# Mutating a minibinder against a Cyclobacterium qasimii histidine kinase

The target is a signal transduction histidine kinase from Cyclobacterium qasimii, possibly just one domain of it. Its site combines a largely hydrophobic helical surface with neighbouring loops and polar side chains.

Target sequence: MHQGKIAVQSEEGVGTTVSLQLNKTLPKNGNGANSFDYAKSGVFDLENKNVLIVEDNALNQMVLKILIGNWKNSRFEIANNGQEAIDLLKAQPFDVVLMDLQMPVMDGYEATTAIRAGAAGTAMSKVPIIAVTADVTQKARFRVLEVGMDDYMTKPINKEELYNKIKKAIYLGNPEMPHK

The starting binder, 68 residues long: NSEEERRKFYEEAMAAFEYVVKNEGQYFDKEIRLIMKAILVYAKKNASPEEYEEMKEKVKKFMEKRKQ

This is the structural model for those sequences.
């Protein structure tokens, strides 16, 4: 009954693999084998890392700003669609992207495909991307992996899950770029 | 800004309100206050005056119940 199978997926897109591990191996009550629980301390600290929020809905943007803005040393910018996200990634570095999948102009799948292909430059082509979606189907989860996203979370947003996935993406998803 | 668009904006605000109410324990009191303010700002800007007043009353009742 222990979910050893999920360890096999940890090698590809660490953020995405961890998300699948959480969903499929979910040990009861967060006894998760390899997952860090950064929110457990009760201290939410981004340590001056930069988050790009890609969300077209103004109310959802405001809610995310309130939640993340309450964390210590948080830095973030907001893009209203995939094209704006690409423009911001060209203009400055980010440590993680929260990518809503369903947006007008350019959706999150199209934006991720373009980013991975270098549309925002080489430096940001491998930036950790966490999908945010209302679609919980297995087809959606495979599509997330296929376009090169690193993790996903479902709407409605859970504050502790959001924090844990952001911290994991920054510190575990990019071990080759552990810079201070 | 058709009546259909204003109704959609109101439905979004109501959905956010209902989500926060159902998941109240997930939030600190400060977060709830700020989110409810954001919901009302959004509704005032985008929904009809009648829909905004309805949202205001729902938020007021929720916040008053929390004090008890």
């Amino acid at each position: 009954m222990h979910q050893g199978k999920i360890a096999v997926q940890s090698e590809e897109g660490v953020g995405t693999t961890v998300s699948l591990q959480l969903n499929k191996t979910l040990p009861k009550n967060g006894n998760g084998a390899n997952s860090f629980d950064y929110a457990k301390s009760g201290v939410f600290d981004l340590e001056n890392k930069n988050v790009l929020i890609v969300e077209d809905n103004a109310l959802n943007q405001m809610v995310l700003k309130i939640l993340i803005g309450n964390w210590k040393n948080s830095r973030f910018e907001i893009a209203n669609n995939g094209q704006e996200a690409i423009d911001l990634l060209k203009a400055q570095p980010f440590d993680v992207v929260l990518m809503d999948l369903q947006m007008p102009v350019m959706d999150g799948y199209e934006a991720t495909t373009a980013i991975r292909a270098g549309a925002a430059g080489t430096a940001m082509s491998k930036v950790p991307i966490i999908a945010v979606t209302a679609d919980v189907t297995q087809k959606a989860r495979f599509r997330v992996l296929e376009v090169g996203m690193d993790d996903y979370m479902t709407k409605p947003i859970n504050k502790e899950e959001l924090y844990n996935k952001i911290k994991k993406a920054i510190y575990l998803g990019n071990p080759e770029m552990p810079h201070k | 800004n058709s009546e259909e668009e204003r109704r959609k904006f109101y439905e979004e605000a109501m959905a956010a309100f209902e989500y926060v109410v159902k998941n109240e324990g997930q939030y600190f009191d400060k977060e709830i206050r700020l989110i409810m303010k954001a919901i009302l700002v959004y509704a005032k800007k985008n929904a009809s005056p009648e829909e905004y007043e309805e949202m205001k009353e729902k938020v007021k009742k929720f916040m008053e119940k929390r004090k008890q």

The binder's first two helices and the loop between them face the site. All structures and binding effects here are computed, not measured, and may be mistaken. Each design mutates the current lead, the best design so far, which is initially the starting binder.

1. The Y19F, L34R variant is set against the current lead, and its predicted binding is inferior. Y19, in helix 1, rests on target P156 and hydrogen-bonds to the backbone of target I157, while L34, in helix 2, touches target I66. The mutations remove a hydroxyl and put a charge beside a hydrophobic residue. The variant cannot be placed reliably, so neither can be singled out.

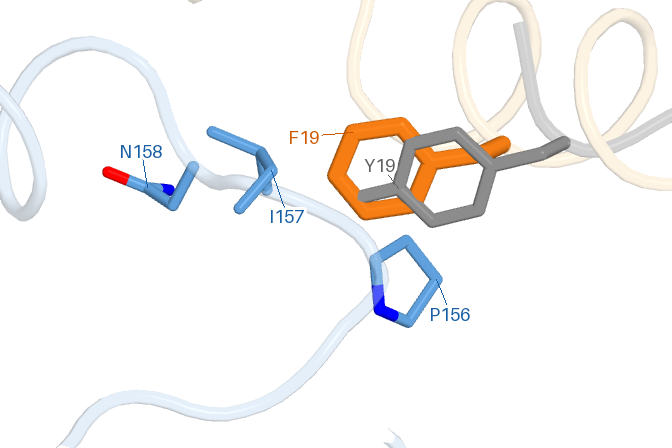
Y19F near target P156, I157 and N158, with the old side chain gray, the new one orange and the target's residues blue. Only one of the repeated predictions is pictured each time, with dashes for its possible hydrogen bonds; a bond that most other predictions lack is treated as absent in the text.

2. The way I read the prediction, L34I with A38E is a loss for binding. These residues sit one turn apart on helix 2, against target I66 and M62 respectively. No dependable pose emerges, but burying a charged glutamate against methionine would plausibly be costly.

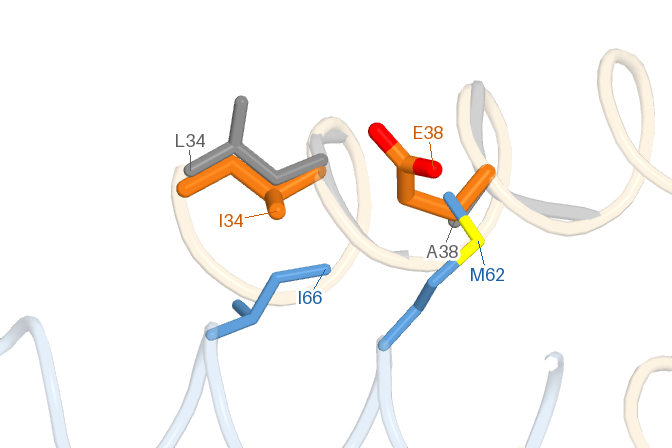
A38E and L34I, laid onto the earlier design's pose, with target M62 and I66.

3. The F28L, A38I mutant is expected to bind less avidly than the current lead. The binder's loop residue F28 only grazes target N70 and K159, whereas A38 lies against target M62. Isoleucine keeps position 38 hydrophobic but may be too bulky, though the mutant's uncertain placement leaves that a guess.

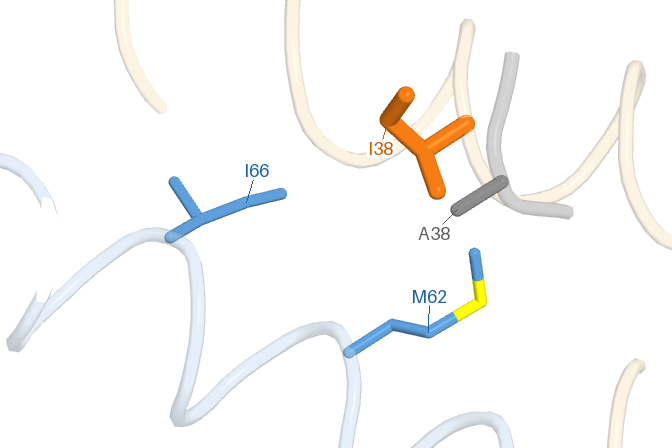
A38I beside target M62 and I66.

4. Consider L34F with A38P, which tends to worsen predicted binding. Phenylalanine enlarges the side chain facing target I66, and proline removes a backbone hydrogen-bond donor from helix 2 opposite target M62. Either could disturb the fit, and the new contacts are unresolved.

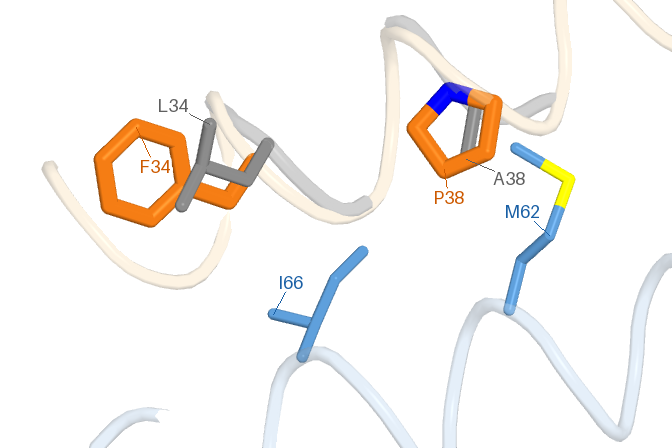
A38P and L34F, laid onto the earlier design's pose, with target M62 and I66.

5. Grafting A38P alone onto the current lead loosens its predicted grip. Again there is no trustworthy pose, so proline does harm without help from L34F. It probably distorts the helix that holds alanine against target M62.

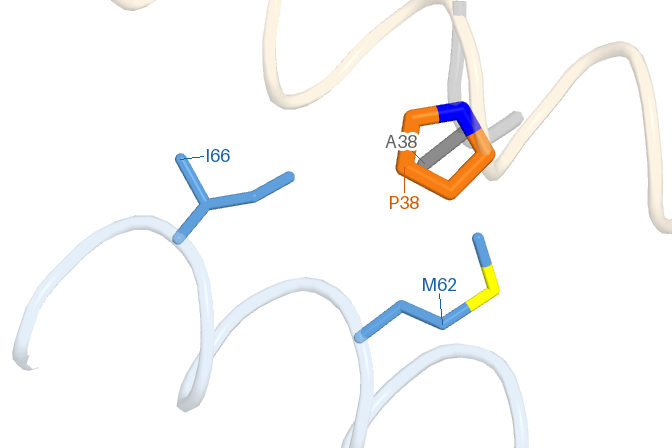
A38P, laid onto the earlier design's pose, with target M62 and I66.

6. Against the current lead, the E31D, A38S variant is computed to be inferior. E31, in helix 2, touches target L67, hydrogen-bonds to target N70 and forms a salt bridge with target K159. Aspartate keeps the charge but may fall short of these partners, while serine brings a hydroxyl to target M62. With the pose uncertain, both remain suspects, and the starting binder stays the current lead.

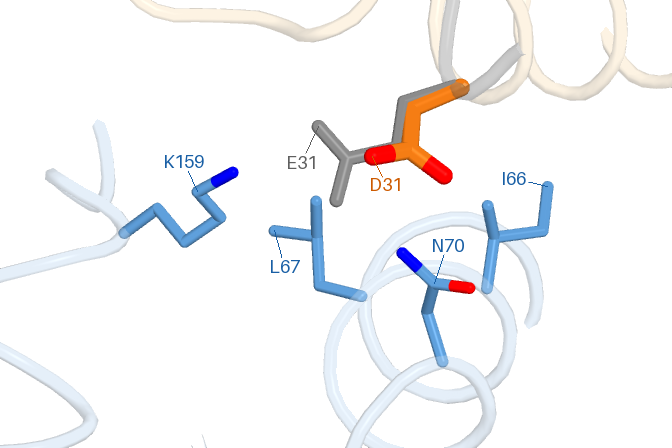
E31D, laid onto the earlier design's pose, with target I66, L67, N70 and K159.

7. As I read it, Y42F with E57A is a predicted gain, and this design becomes the current lead. Position 42, in helix 2, touches target L59 before and after, and shedding the hydroxyl may suit that hydrophobic neighbour. The binder's position 57, in helix 3, has no lasting target contact either way. The contacts do not settle which mutation helps.

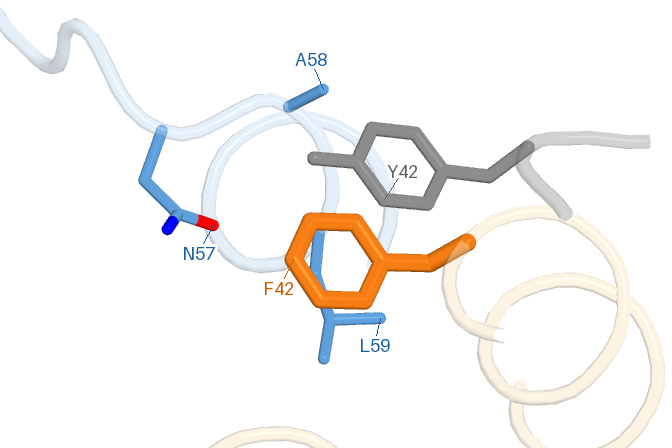
Y42F beside target N57, A58 and L59.

8. The E12P, F42Y mutant should, by prediction, bind less avidly than the current lead, so it is set aside. E12, in helix 1, hydrogen-bonds to target N57, whereas proline merely brushes target N57 and L59 and may strain the helix. The restored tyrosine keeps target L59 and adds its own hydrogen bond to N57, yet the pair still loses. Binder F28 also leaves target F44.

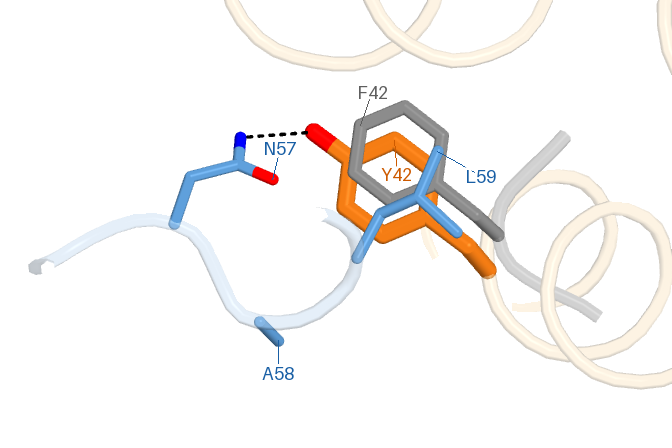
F42Y beside target N57, A58 and L59.

9. Consider A16Q, which greatly improves predicted binding and gives a new current lead. Alanine in helix 1 scarcely reaches target L59, but glutamine lies against both L59 and V63 of the target. Although its tip is polar, its methylene groups can cover hydrophobic surface, so it probably fills a gap. The gain comes despite binder F28 losing contact with target F44.

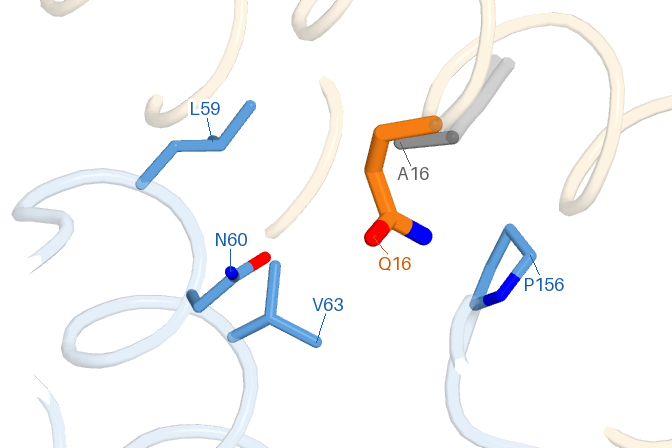
A16Q among target L59, N60, V63 and P156.

10. Grafting S2T and A15T onto the current lead improves its predicted grip, and both are carried forward. Position 2, at the binder's N-terminus, has no steady contact before or after. In helix 1, threonine turns alanine's glancing contact with target P156 into proper packing, although binder Q26 loses its packing against target K159. A15T is the likelier contributor, but it is not tested alone.

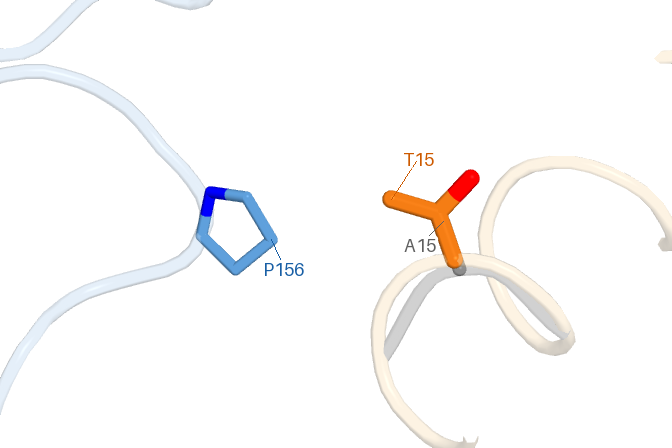
A15T beside target P156.

11. The E31Y, F42H variant is set against the current lead, and its predicted binding is far inferior. E31 now touches target I66 as well as bonding to target N70 and K159, and tyrosine cannot form its salt bridge. Histidine puts a more polar ring where F42 covers target A58 and L59. Both ends of helix 2's binding face change at once, and no reliable pose remains.

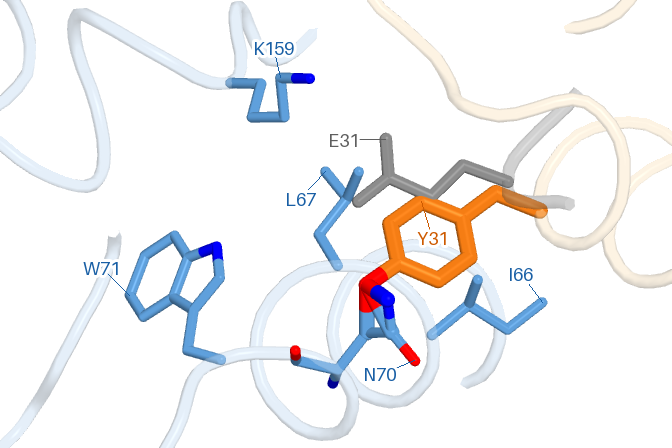
E31Y among target I66, L67, N70, W71 and K159.

12. To my eye, E31Q with A38R is a large predicted loss. Glutamine has glutamate's reach but lacks the charge that pairs with target K159. Arginine puts a long, charged side chain where alanine meets target M62. The variant's position on the target is unresolved, so the cost of neutralizing E31 cannot be separated out.

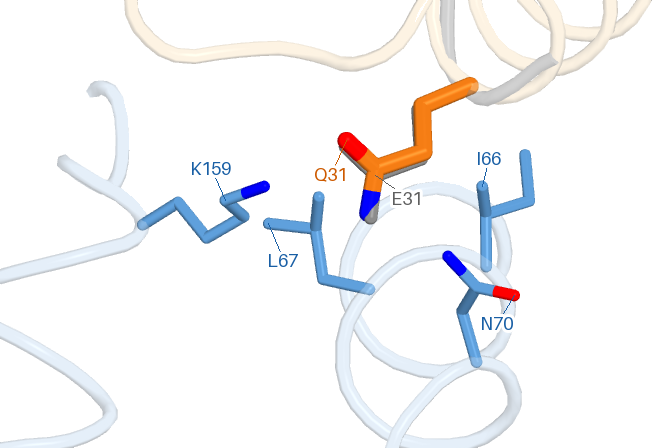
E31Q, laid onto the earlier design's pose, with target I66, L67, N70 and K159.

13. The Y19F mutant is expected to bind about as well as the current lead, which stays in place. Phenylalanine keeps the ring's contacts with target P156, I157 and N158 but loses the hydrogen bond to N158. Binder Q26 and Y27 gain contacts with target E160 and K159, respectively. The hydroxyl seems dispensable here, which casts suspicion on L34R in design 1, although the background differs.

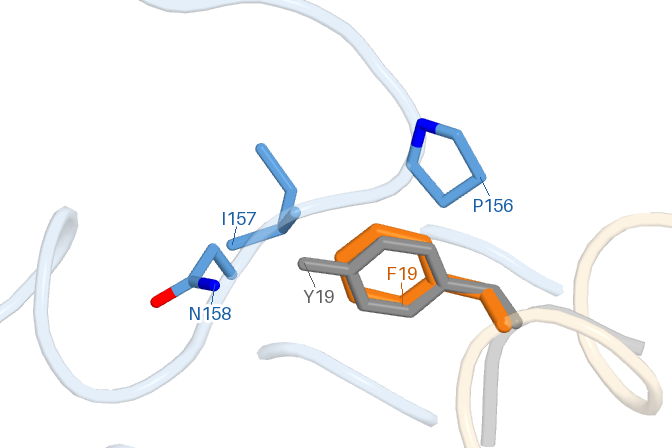
Y19F beside target P156, I157 and N158.

14. Consider Q16K with F42L, which sharply worsens predicted binding. Lysine still touches target L59 and V63, and leucine still touches target A58 and L59, but binder Y19 loses target I157. So small a change in contacts hardly explains the drop. A charge on hydrophobic surface and a smaller side chain at 42 may both contribute.

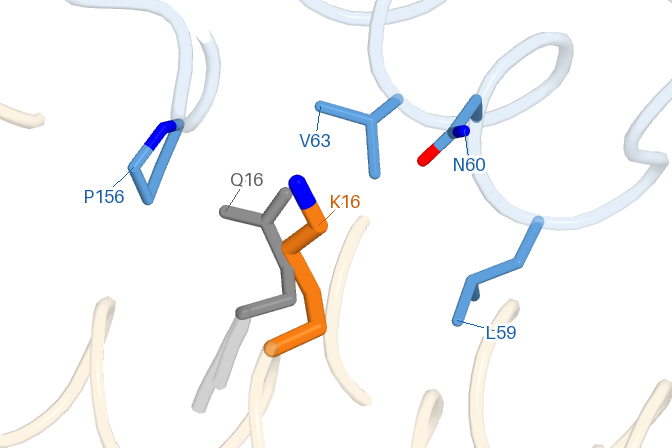
Q16K among target L59, N60, V63 and P156.

15. Grafting F28D and R66L onto the current lead leaves its predicted grip about the same, and neither is kept. F28 only skims target G42, N70 and K159, while aspartate hydrogen-bonds to N70, and binder Q26 regains packing against K159. The binder's position 66, in helix 3, has no steady contact in either form. An extra hydrogen bond need not help, perhaps because water already satisfies exposed groups.

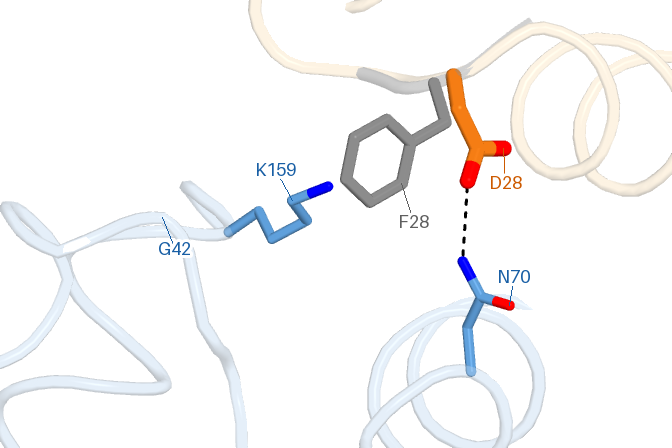
F28D near target G42, N70 and K159.

16. Set against the current lead, the L34W, A38I variant is computed to be far inferior. Tryptophan keeps target I66, and isoleucine touches I66 in addition to target M62. Elsewhere, binder Q16 loses target L59, and binder Q26 loses a backbone hydrogen bond to target K159. The added bulk may wedge helix 2 outward and unseat helix 1.

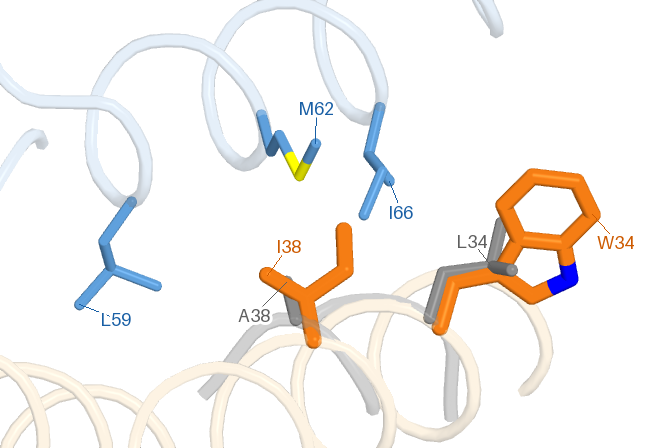
A38I and L34W with target L59, M62 and I66.

17. The way I see it, F42L alone is a predicted loss. Leucine keeps target A58 and L59, and binder E31 even gains target L67, so the contacts give no clear reason. A flat aromatic ring may simply cover this patch better. The loss is smaller than in design 14, suggesting that Q16K adds harm there.

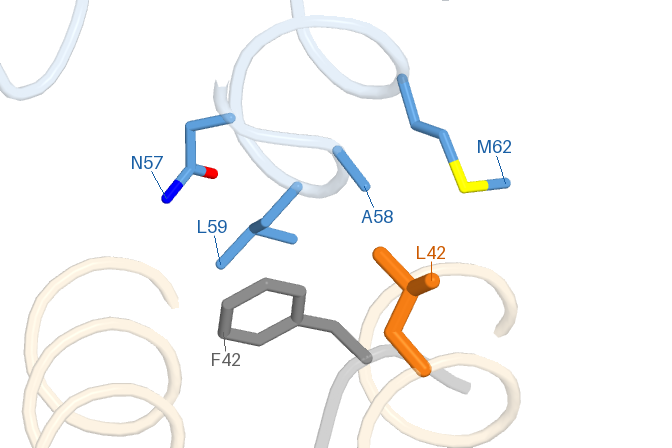
F42L among target N57, A58, L59 and M62.

The best design overall is design 10, carrying S2T, A15T, A16Q, Y42F and E57A. It has a confidently modelled interface and is predicted to bind far better than the starting binder.

Final sequence: NTEEERRKFYEEAMTQFEYVVKNEGQYFDKEIRLIMKAILVFAKKNASPEEYEEMKAKVKKFMEKRKQ

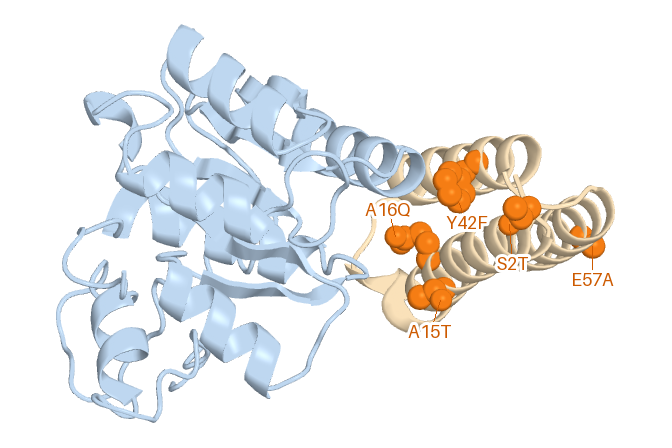
The whole final complex, with the target pale blue, the binder pale orange and side chains that differ from the start as orange spheres.

The predictions favor a binder that covers the target's hydrophobic surface without crowding it. On helix 1, they favor a longer, uncharged side chain at 16, with glutamine against target L59 and V63 giving the clearest single gain. Threonine at 15 and an aromatic ring at 19, with or without its hydroxyl, suit target P156 and its loop. On helix 2, they favor phenylalanine at 42 over target A58 and L59, alanine at 38 against target M62, and leucine at 34 beside I35 on target I66.

Around this core, the favored design keeps binder E12 bonded to target N57, Q26 to target K159, and E31 to target N70 and K159, with Y27 against target L67. The predictions argue against proline at 38 and leucine at 42. On evidence from paired mutations only, they also discourage replacing E31, putting proline at 12 or histidine at 42, adding charge at 16, 34 or 38, and adding bulk at 34 or 38.